# A nanobody against a Roseburia inulinivorans DUF3848 protein

The surface this nanobody covers, on a DUF3848 domain-containing protein from Roseburia inulinivorans, is a hydrophobic stretch of helices bordered by an acidic loop and an acidic tail.

Target: MVELYEKIKDCCELELTRRDHQLVKNVKQLIPDIMEFTNMILEPSNFDCDTDMYDTLKAHHMGIIQDLMDGMDNQDEVLVMDSLYGGLLEFISLFLEESE

Starting nanobody: QVQLQESGGGLVQAGGSLRLSCAASGGTFRLKLMGWFRQAPGKEREFVAASILGFDSTYYADSVRGRFTISRDNAKNTVYLEMNSLKPEDTAVYYCAAARRIRLTGLLPSAFDFWGQGTQVTVSS

Co-folded model of the target and the binder:
């Protein structure tokens, strides 16, 4: 999870710095890693816990993924950035401890 | 060290209402999960309600769903429990709990890193 978090963060920050409109191209390289994380979240055996919390976390994640895929399909860089930088990074951070 | 301080407990008649507060202090990191547990005399500590940071998602034990409302003020690192339609069965010590990250164990006590000292809620017949 930490490695994926850092890859996504670096990709988004590169776009903010360069502003060269290559975001969709660059994000395409991350899609396999994002789908691997998605498959992990969708696998119920990874959550030996309360089904209500699991269902809610799954729904949040799938909403973010839907927005990301819509942005990718439409070449909508604003939606792609919002989905990754605001959405997916915050979602992954739920499972990570923050540094002091 | 994160410290959790509960307030708002007391004695109330059945059908009444109370509002509990829990303020977190002493940490430099976000608390990803905050919630409430309760323990009646002679019983195990049980889950009541919880809230996840950054998502408007709340979770309730079946015994309190529709009567209790959890809310969170992230700027104050404070969680609230609004308790309505109180019953004698709600009599317990209520504990605030918090976690640094979401765990696969879900909403069991083992999923929480920090605990308050508890506040007594007594509901008279």
């Amino acid at each position: 999870m930490v490695e994926l978090y850092e890859k996504i963060k670096d990709c988004c920050e590169l776009e903010l710095t360069r502003r060269d409109h290559q975001l969709v191209k660059n994000v395409k390289q991350l899609i396999p890693d994002i789908m691997e994380f998605t498959n992990m979240i969708l696998e119920p055996s990874n959550f030996d816990c309360d089904t209500d919390m699991y269902d809610t976390l799954k729904a949040h994640h799938m909403g973010i993924i839907q927005d990301l895929m819509d942005g990718m399909d439409n070449q909508d860089e604003v939606l792609v950035m919002d989905s990754l930088y605001g959405g997916l990074l915050e979602f992954i951070s739920l499972f990570l401890e923050e540094s002091e | 060290q994160v410290q959790l301080q509960e307030s708002g407990g007391g004695l109330v008649q059945a059908g009444g209402s109370l509002r509990l507060s829990c303020a977190a202090s002493g940490g430099t990191f976000r608390l990803k999960l905050m919630g409430w547990f309760r323990q009646a005399p002679g019983k195990e500590r049980e889950f009541v309600a919880a809230s996840i940071l950054g998502f408007d998602s709340t979770y309730y034990a079946d015994s309190v769903r529709g009567r209790f409302t959890i809310s969170r003020d992230n700027a104050k690192n404070t969680v609230y429990l609004e308790m309505n339609s109180l019953k004698p069965e709600d009599t317990a010590v209520y504990y605030c709990a918090a976690a640094r990250r979401i765990r696969l164990t879900g909403l069991l006590p083992s999923a929480f890193d920090f605990w308050g000292q508890g506040t007594q809620v007594t509901v008279s017949s």

Nothing is measured in a lab: the structures and the effects of mutations are all computed. Numbering runs sequentially along each chain, without an antibody scheme. Mutations are always in the nanobody, and each design is compared with the template, the best design so far.

## Leu104 to Pro

Leu104, in CDR3, rests against the target's Asn46 and Phe47. Proline is predicted to be beneficial and enters the template. The packing gives way to a backbone hydrogen bond with the target's Asp48, and neighboring Arg103 gains a salt bridge to the target's Glu97. The loop probably sits better without the leucine.

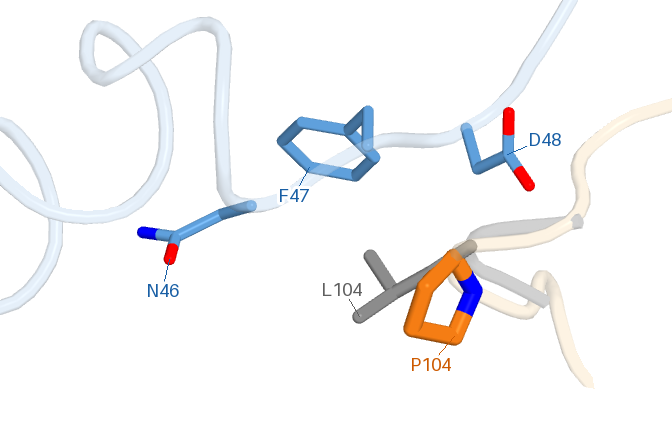
Leu104 to Pro beside the target's Asn46, Phe47 and Asp48, with the old side chain gray, the new one orange and target residues blue. These views use one predicted model apiece and draw its polar contacts as dashes; the description keeps to bonds found in a majority of the models.

## Phe29 to Leu, Ile102 to Val, Leu108 to Ile

On the target, Phe29 meets Glu100 and Leu108 grazes Asp48, while Ile102 lies against Met53, Leu94 and Phe95, bonding backbone to backbone with Leu94. This design scores below the template. Val102 keeps those contacts, but Leu29 and Ile108 make no lasting ones. CDR1's Arg30 and Lys32 each lose a salt bridge, so a loosened CDR1 may be responsible.

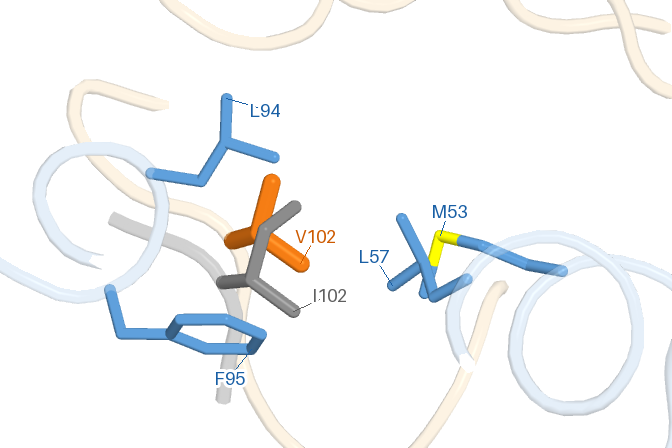
Ile102 to Val among the target's Met53, Leu57, Leu94 and Phe95.

## Pro104 to Gly

Pro104 holds the target's Asp48 through the backbone. The mutation is predicted to be neutral, and proline stays. Glycine makes the same hydrogen bond, suggesting that the ring's rigidity is dispensable.

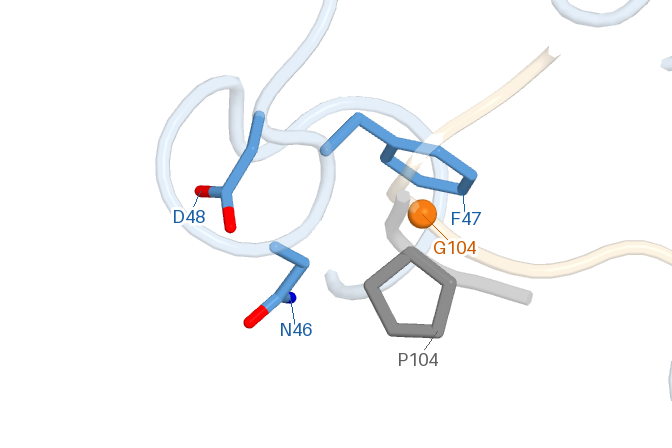
Pro104 to Gly near the target's Asn46, Phe47 and Asp48.

## Leu53 to Asn, Phe55 to Trp, Ile102 to Lys

Phe55, in CDR2, sits against the target's His60, Phe91 and Leu94. Leu53 brushes Leu94, and Ile102 covers the target's Met53, Leu94 and Phe95. The combination is computed to be strongly unfavorable, with no reliable placement of the nanobody. Burying lysine's charge among hydrophobic residues is a plausible cause, though tryptophan's bulk could contribute.

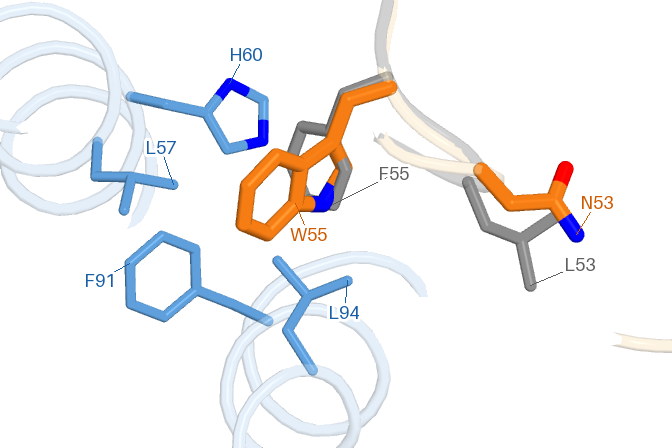
Phe55 to Trp and Leu53 to Asn, overlaid on the template's pose, with the target's Leu57, His60, Phe91 and Leu94.

## Arg101 to Gly, Pro104 to Lys, Leu107 to Lys

Arg101 lies along the target's Phe95, Leu96 and Glu97, pairing with the glutamate. Pro104 bonds to the target's Asp48, and Leu107 leans on its Met53. These mutations are expected to hurt badly, and the docking becomes uncertain. Glycine may slacken CDR3, or Lys107 may suit the methionine poorly, but the effects cannot be separated.

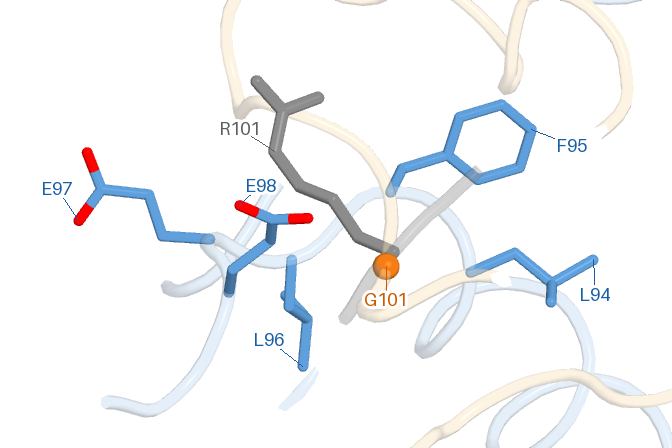
Arg101 to Gly alongside the target's Leu94, Phe95, Leu96, Glu97 and Glu98.

## Ile52 to Thr, Phe55 to Asp, Gly106 to Pro

Ile52 and Phe55 share the target's Leu94, with Phe55 also reaching His60 and Phe91. Gly106 skims the target's Cys49 and Met53. The design scores far below the template and has no trustworthy binding arrangement. Two hydrophobic side chains become polar, which likely costs burial, and proline may also distort CDR3.

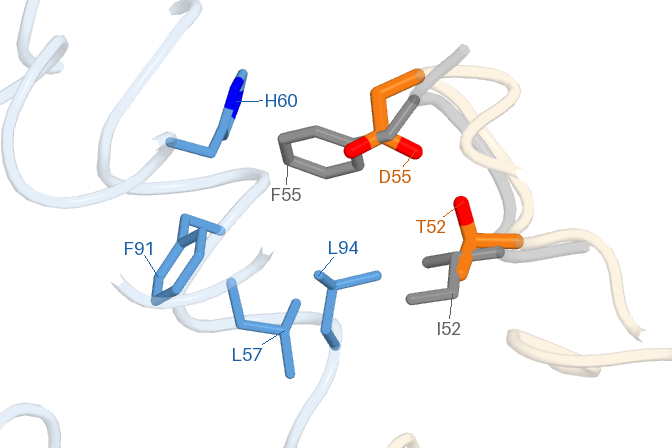
Phe55 to Asp and Ile52 to Thr, superimposed on the template's pose, with the target's Leu57, His60, Phe91 and Leu94.

## Gly54 to Leu, Phe55 to Tyr, Ser57 to Asp

Gly54 has no regular partner, Phe55 occupies the target's His60, Phe91 and Leu94 patch, and Ser57 just reaches the target's Thr56. The set is expected to help, and all three carry forward. Leu54 adds packing on the target's Glu90 and Leu94, and Tyr55 preserves the ring's contacts. Asp57 lies against the target's Thr56 and His60, hydrogen bonding to the histidine. Fuller coverage of the helices probably explains the gain, though no mutation can be credited alone.

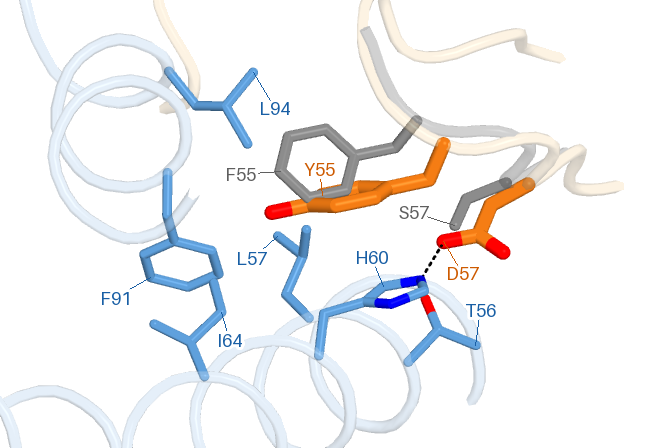
Phe55 to Tyr and Ser57 to Asp with the target's Thr56, Leu57, His60, Ile64, Phe91 and Leu94.

## Asp56 to Gly, Arg100 to Lys, Arg101 to Ala

Asp56 makes no consistent contact. Both arginines form salt bridges with the target's Glu97; Arg100 also bonds to the Glu98 backbone, and Arg101 covers Phe95 and Leu96. The design scores above the template and replaces it.

Gly56 stays clear of the target, Lys100 keeps its salt bridge but not the backbone bond, and Ala101 retains the hydrophobic packing. Ile102 now reaches the target's Leu57, and the nanobody's Asp113 no longer crowds the like-charged Glu97. With Lys100 and Arg103 serving that glutamate, a third positive charge is perhaps unnecessary.

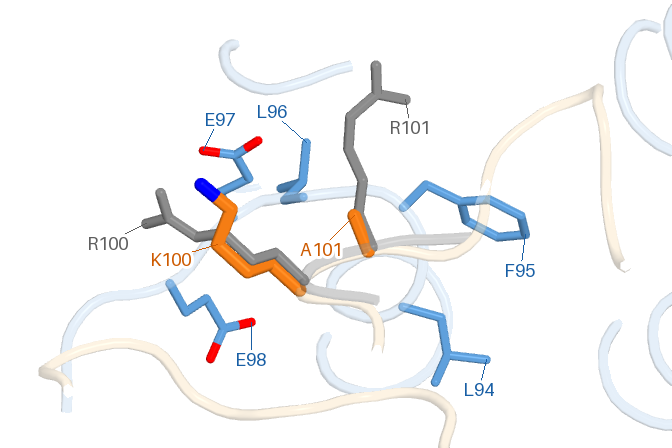
Arg101 to Ala and Arg100 to Lys beside the target's Leu94, Phe95, Leu96, Glu97 and Glu98.

## Phe29 to Arg, Tyr55 to Phe, Pro104 to Gly

Phe29 now rests on the target's Glu97, Tyr55 on its His60, Phe91 and Leu94, and Pro104 bonds to its Asp48. Together the mutations are predicted to be deleterious. Phe55 and Gly104 preserve their contacts, but Arg29 only grazes the target's Glu100, and Thr28, Arg30 and Lys32 each lose a bond to the tail. Position 29 is the likeliest culprit, despite bringing a complementary charge.

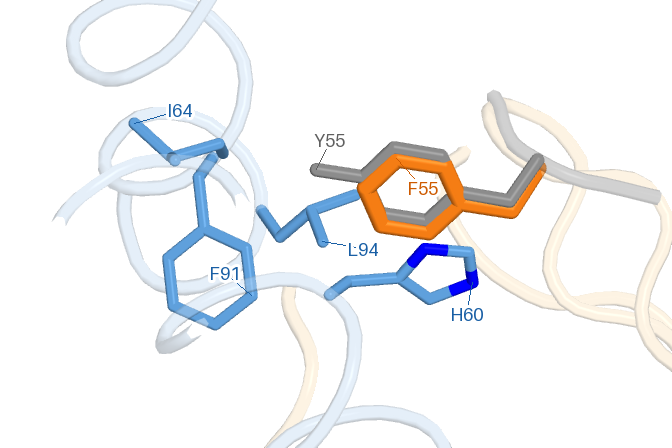
Tyr55 to Phe against the target's His60, Ile64, Phe91 and Leu94.

## Leu31 to Tyr, Lys32 to Leu, Tyr59 to Phe

Leu31 has no stable partner. Lys32 bonds to the backbone of the target's Ser93 and Leu96, lies on Leu94 and pairs with Glu98. Tyr59 covers the target's Asp52 and Met53 and hydrogen bonds to Thr56. The result is computed to be highly unfavorable.

Neither Tyr31 nor Leu32 engages the target, Phe59 packs without the hydrogen bond, and CDR1 loses further tail contacts. Lysine's amino group suits the exposed carbonyls at a helix end, so its removal may be the main cost.

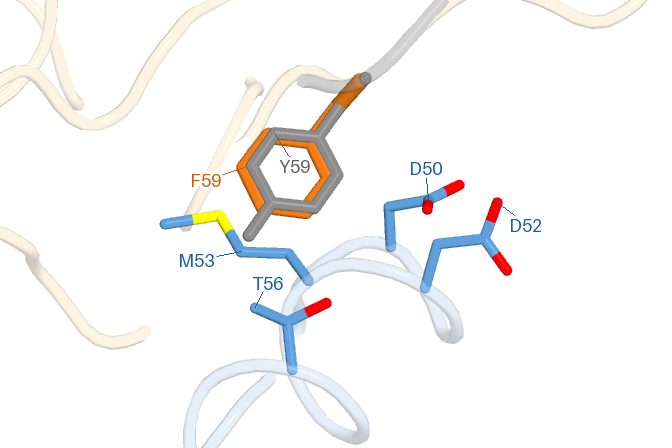
Tyr59 to Phe near the target's Asp50, Asp52, Met53 and Thr56.

## Tyr55 to Arg

Tyr55 spans the target's His60, Phe91 and Leu94. On its own, arginine is expected to hurt severely. It packs against and hydrogen bonds to His60 but abandons the other two, and CDR1's hold on the tail slips. A polar bond apparently cannot replace a ring covering hydrophobic surface.

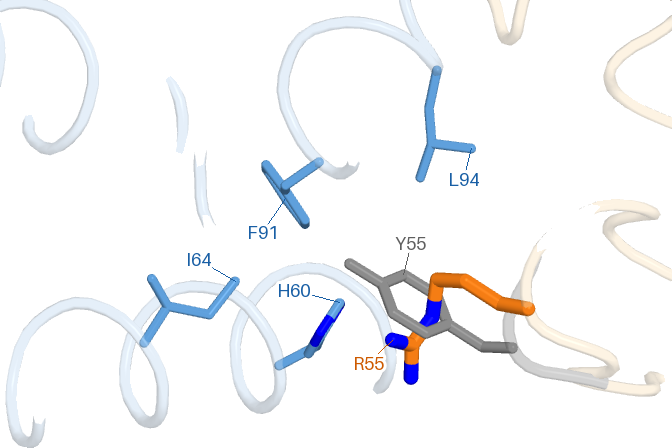
Tyr55 to Arg with the target's His60, Ile64, Phe91 and Leu94.

## Arg30 to Thr, Leu54 to Asn, Lys100 to Tyr

Arg30 bridges the target's Glu90 and Glu98, Leu54 lies on its Glu90 and Leu94, and Lys100 pairs with its Glu97. This design scores far below the template. Thr30 hardly reaches Glu98, Tyr100 keeps only the packing, and Asn54 still packs while adding a hydrogen bond to Glu90. Losing three salt bridges on so acidic a surface is the probable reason.

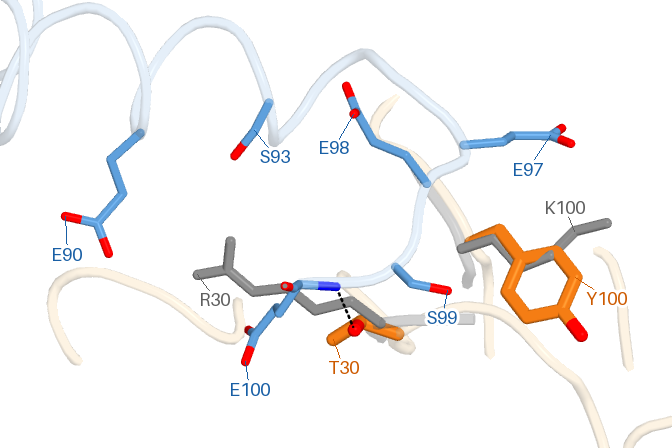
Arg30 to Thr and Lys100 to Tyr with the target's Glu90, Ser93, Glu97, Glu98, Ser99 and Glu100.

## Phe29 to Tyr, Tyr55 to Ala, Gly106 to Pro

On the target, Phe29 meets Glu97, Tyr55 covers His60, Phe91 and Leu94, and Gly106 brushes Cys49 and Met53. The trio is predicted to be strongly deleterious. Pro106 gains packing on the target's Met53 and Tyr54, but Tyr29 merely skims the tail and Ala55 loses contact. The vacated aromatic site plausibly outweighs what proline adds.

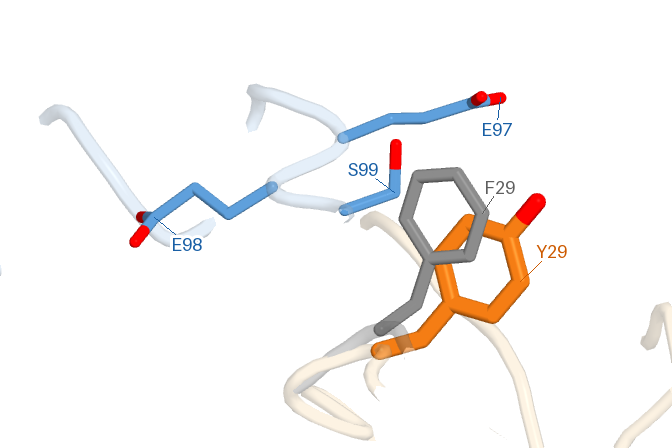
Phe29 to Tyr beside the target's Glu97, Glu98 and Ser99.

## Tyr55 to Phe, Ala101 to Arg, Pro104 to Leu

Tyr55 fills its aromatic site, Ala101 sits on the target's Phe95 and Leu96, and Pro104 bonds to its Asp48. Restoring the starting residues is computed to be very unfavorable. Yet Phe55 keeps its contacts, Arg101 regains the Glu97 salt bridge, and Leu104 touches the target's Phe47 and bonds to the Asp48 and Cys49 backbone. Ile102 does leave the target's Leu57, and Arg103 loses Glu97, hinting at a shifted CDR3, but the contacts hardly explain so large a drop.

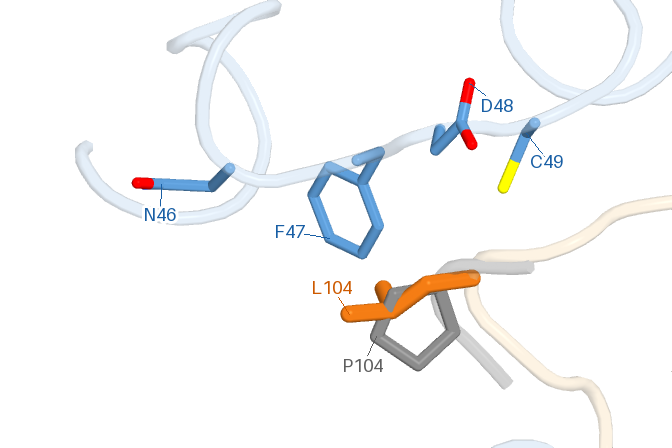
Pro104 to Leu near the target's Asn46, Phe47, Asp48 and Cys49.

## Ile102 to Trp

Ile102 nestles among the target's Leu57, Leu94 and Phe95, with a backbone bond to Leu94. Tryptophan scores far below it. The indole keeps all this and adds the target's Phe47, Cys49 and Met53, but Tyr55 loses Leu94, and Tyr59 loses the target's Asp52 and Thr56. The larger side chain seems to wedge CDR2 out of position.

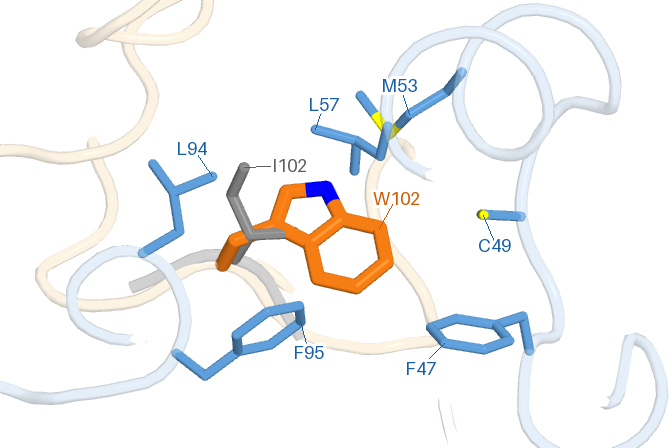
Ile102 to Trp among the target's Phe47, Cys49, Met53, Leu57, Leu94 and Phe95.

## Tyr55 to Asn

The tyrosine ring lies across the target's His60, Phe91 and Leu94. Asparagine is expected to hurt. It makes only glancing contact with His60, and Arg30, Lys32 and Ile52 each lose a contact too. It is presumably too short and polar to cover this patch.

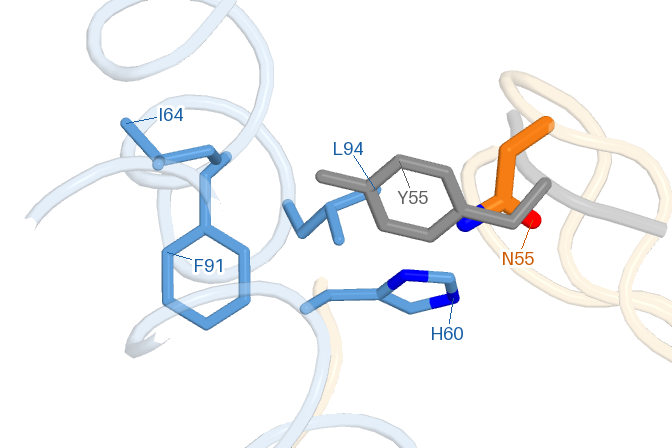
Tyr55 to Asn facing the target's His60, Ile64, Phe91 and Leu94.

## Leu31 to Ile, Tyr55 to Asn, Asp57 to Tyr

Leu31 has no lasting contact, Tyr55 covers the same patch, and Asp57 hydrogen bonds to the target's His60. The design is predicted to be highly deleterious. Ile31 stays unengaged, Asn55 packs on and bonds to His60 alone, and Tyr57 moves to the target's Thr56, while CDR1 sheds contacts. The drop exceeds that for Asn55 alone, possibly because Asp57 is lost as well.

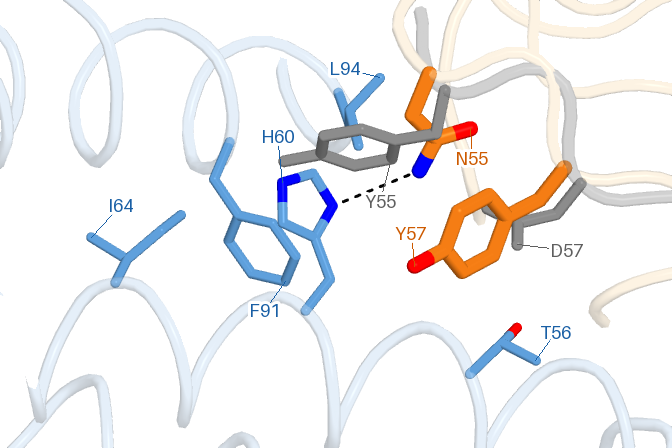
Tyr55 to Asn and Asp57 to Tyr with the target's Thr56, His60, Ile64, Phe91 and Leu94.

## The final design and what the target wants

The best design carries Gly54 to Leu, Phe55 to Tyr, Asp56 to Gly, Ser57 to Asp, Arg100 to Lys, Arg101 to Ala and Leu104 to Pro. It scores far above the starting nanobody, with a confidently predicted interface.

Final nanobody: QVQLQESGGGLVQAGGSLRLSCAASGGTFRLKLMGWFRQAPGKEREFVAASILLYGDTYYADSVRGRFTISRDNAKNTVYLEMNSLKPEDTAVYYCAAAKAIRPTGLLPSAFDFWGQGTQVTVSS

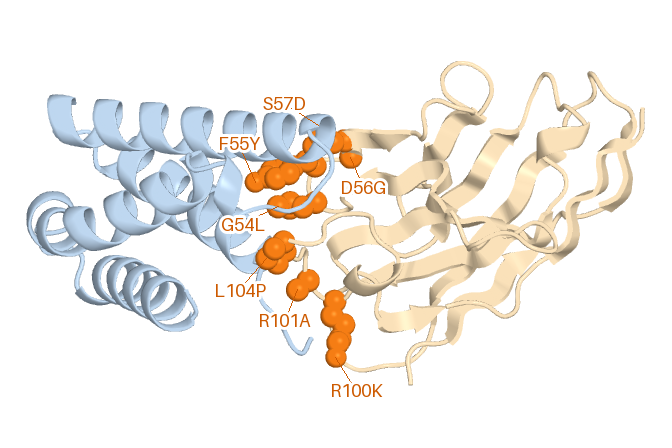
The final complex, with the target pale blue, the nanobody pale orange and side chains that differ from the start as orange spheres.

The predictions favor a hydrophobic center built around the target's Leu94. The clearest preferences, from single mutations, are a Tyr or Phe ring at nanobody position 55 over Arg or Asn, isoleucine at 102 over tryptophan, and a compact Pro or Gly at 104, where the backbone meets the target's Asp48.

Combined mutations suggest the rest. Leu54, Ala101 and Leu107 extend the hydrophobic cover, while Asp57 and Tyr59 supply hydrogen bonds to the target's His60 and Thr56. Arg30, Lys32, Lys100 and Arg103 answer the target's Glu90, Glu97 and Glu98, with Phe29 apparently steadying CDR1 against the tail.

The predictions argue against putting polar groups or excess bulk in the center, stripping the positive charges that grip the acidic edge, or assuming that an extra contact makes a better design.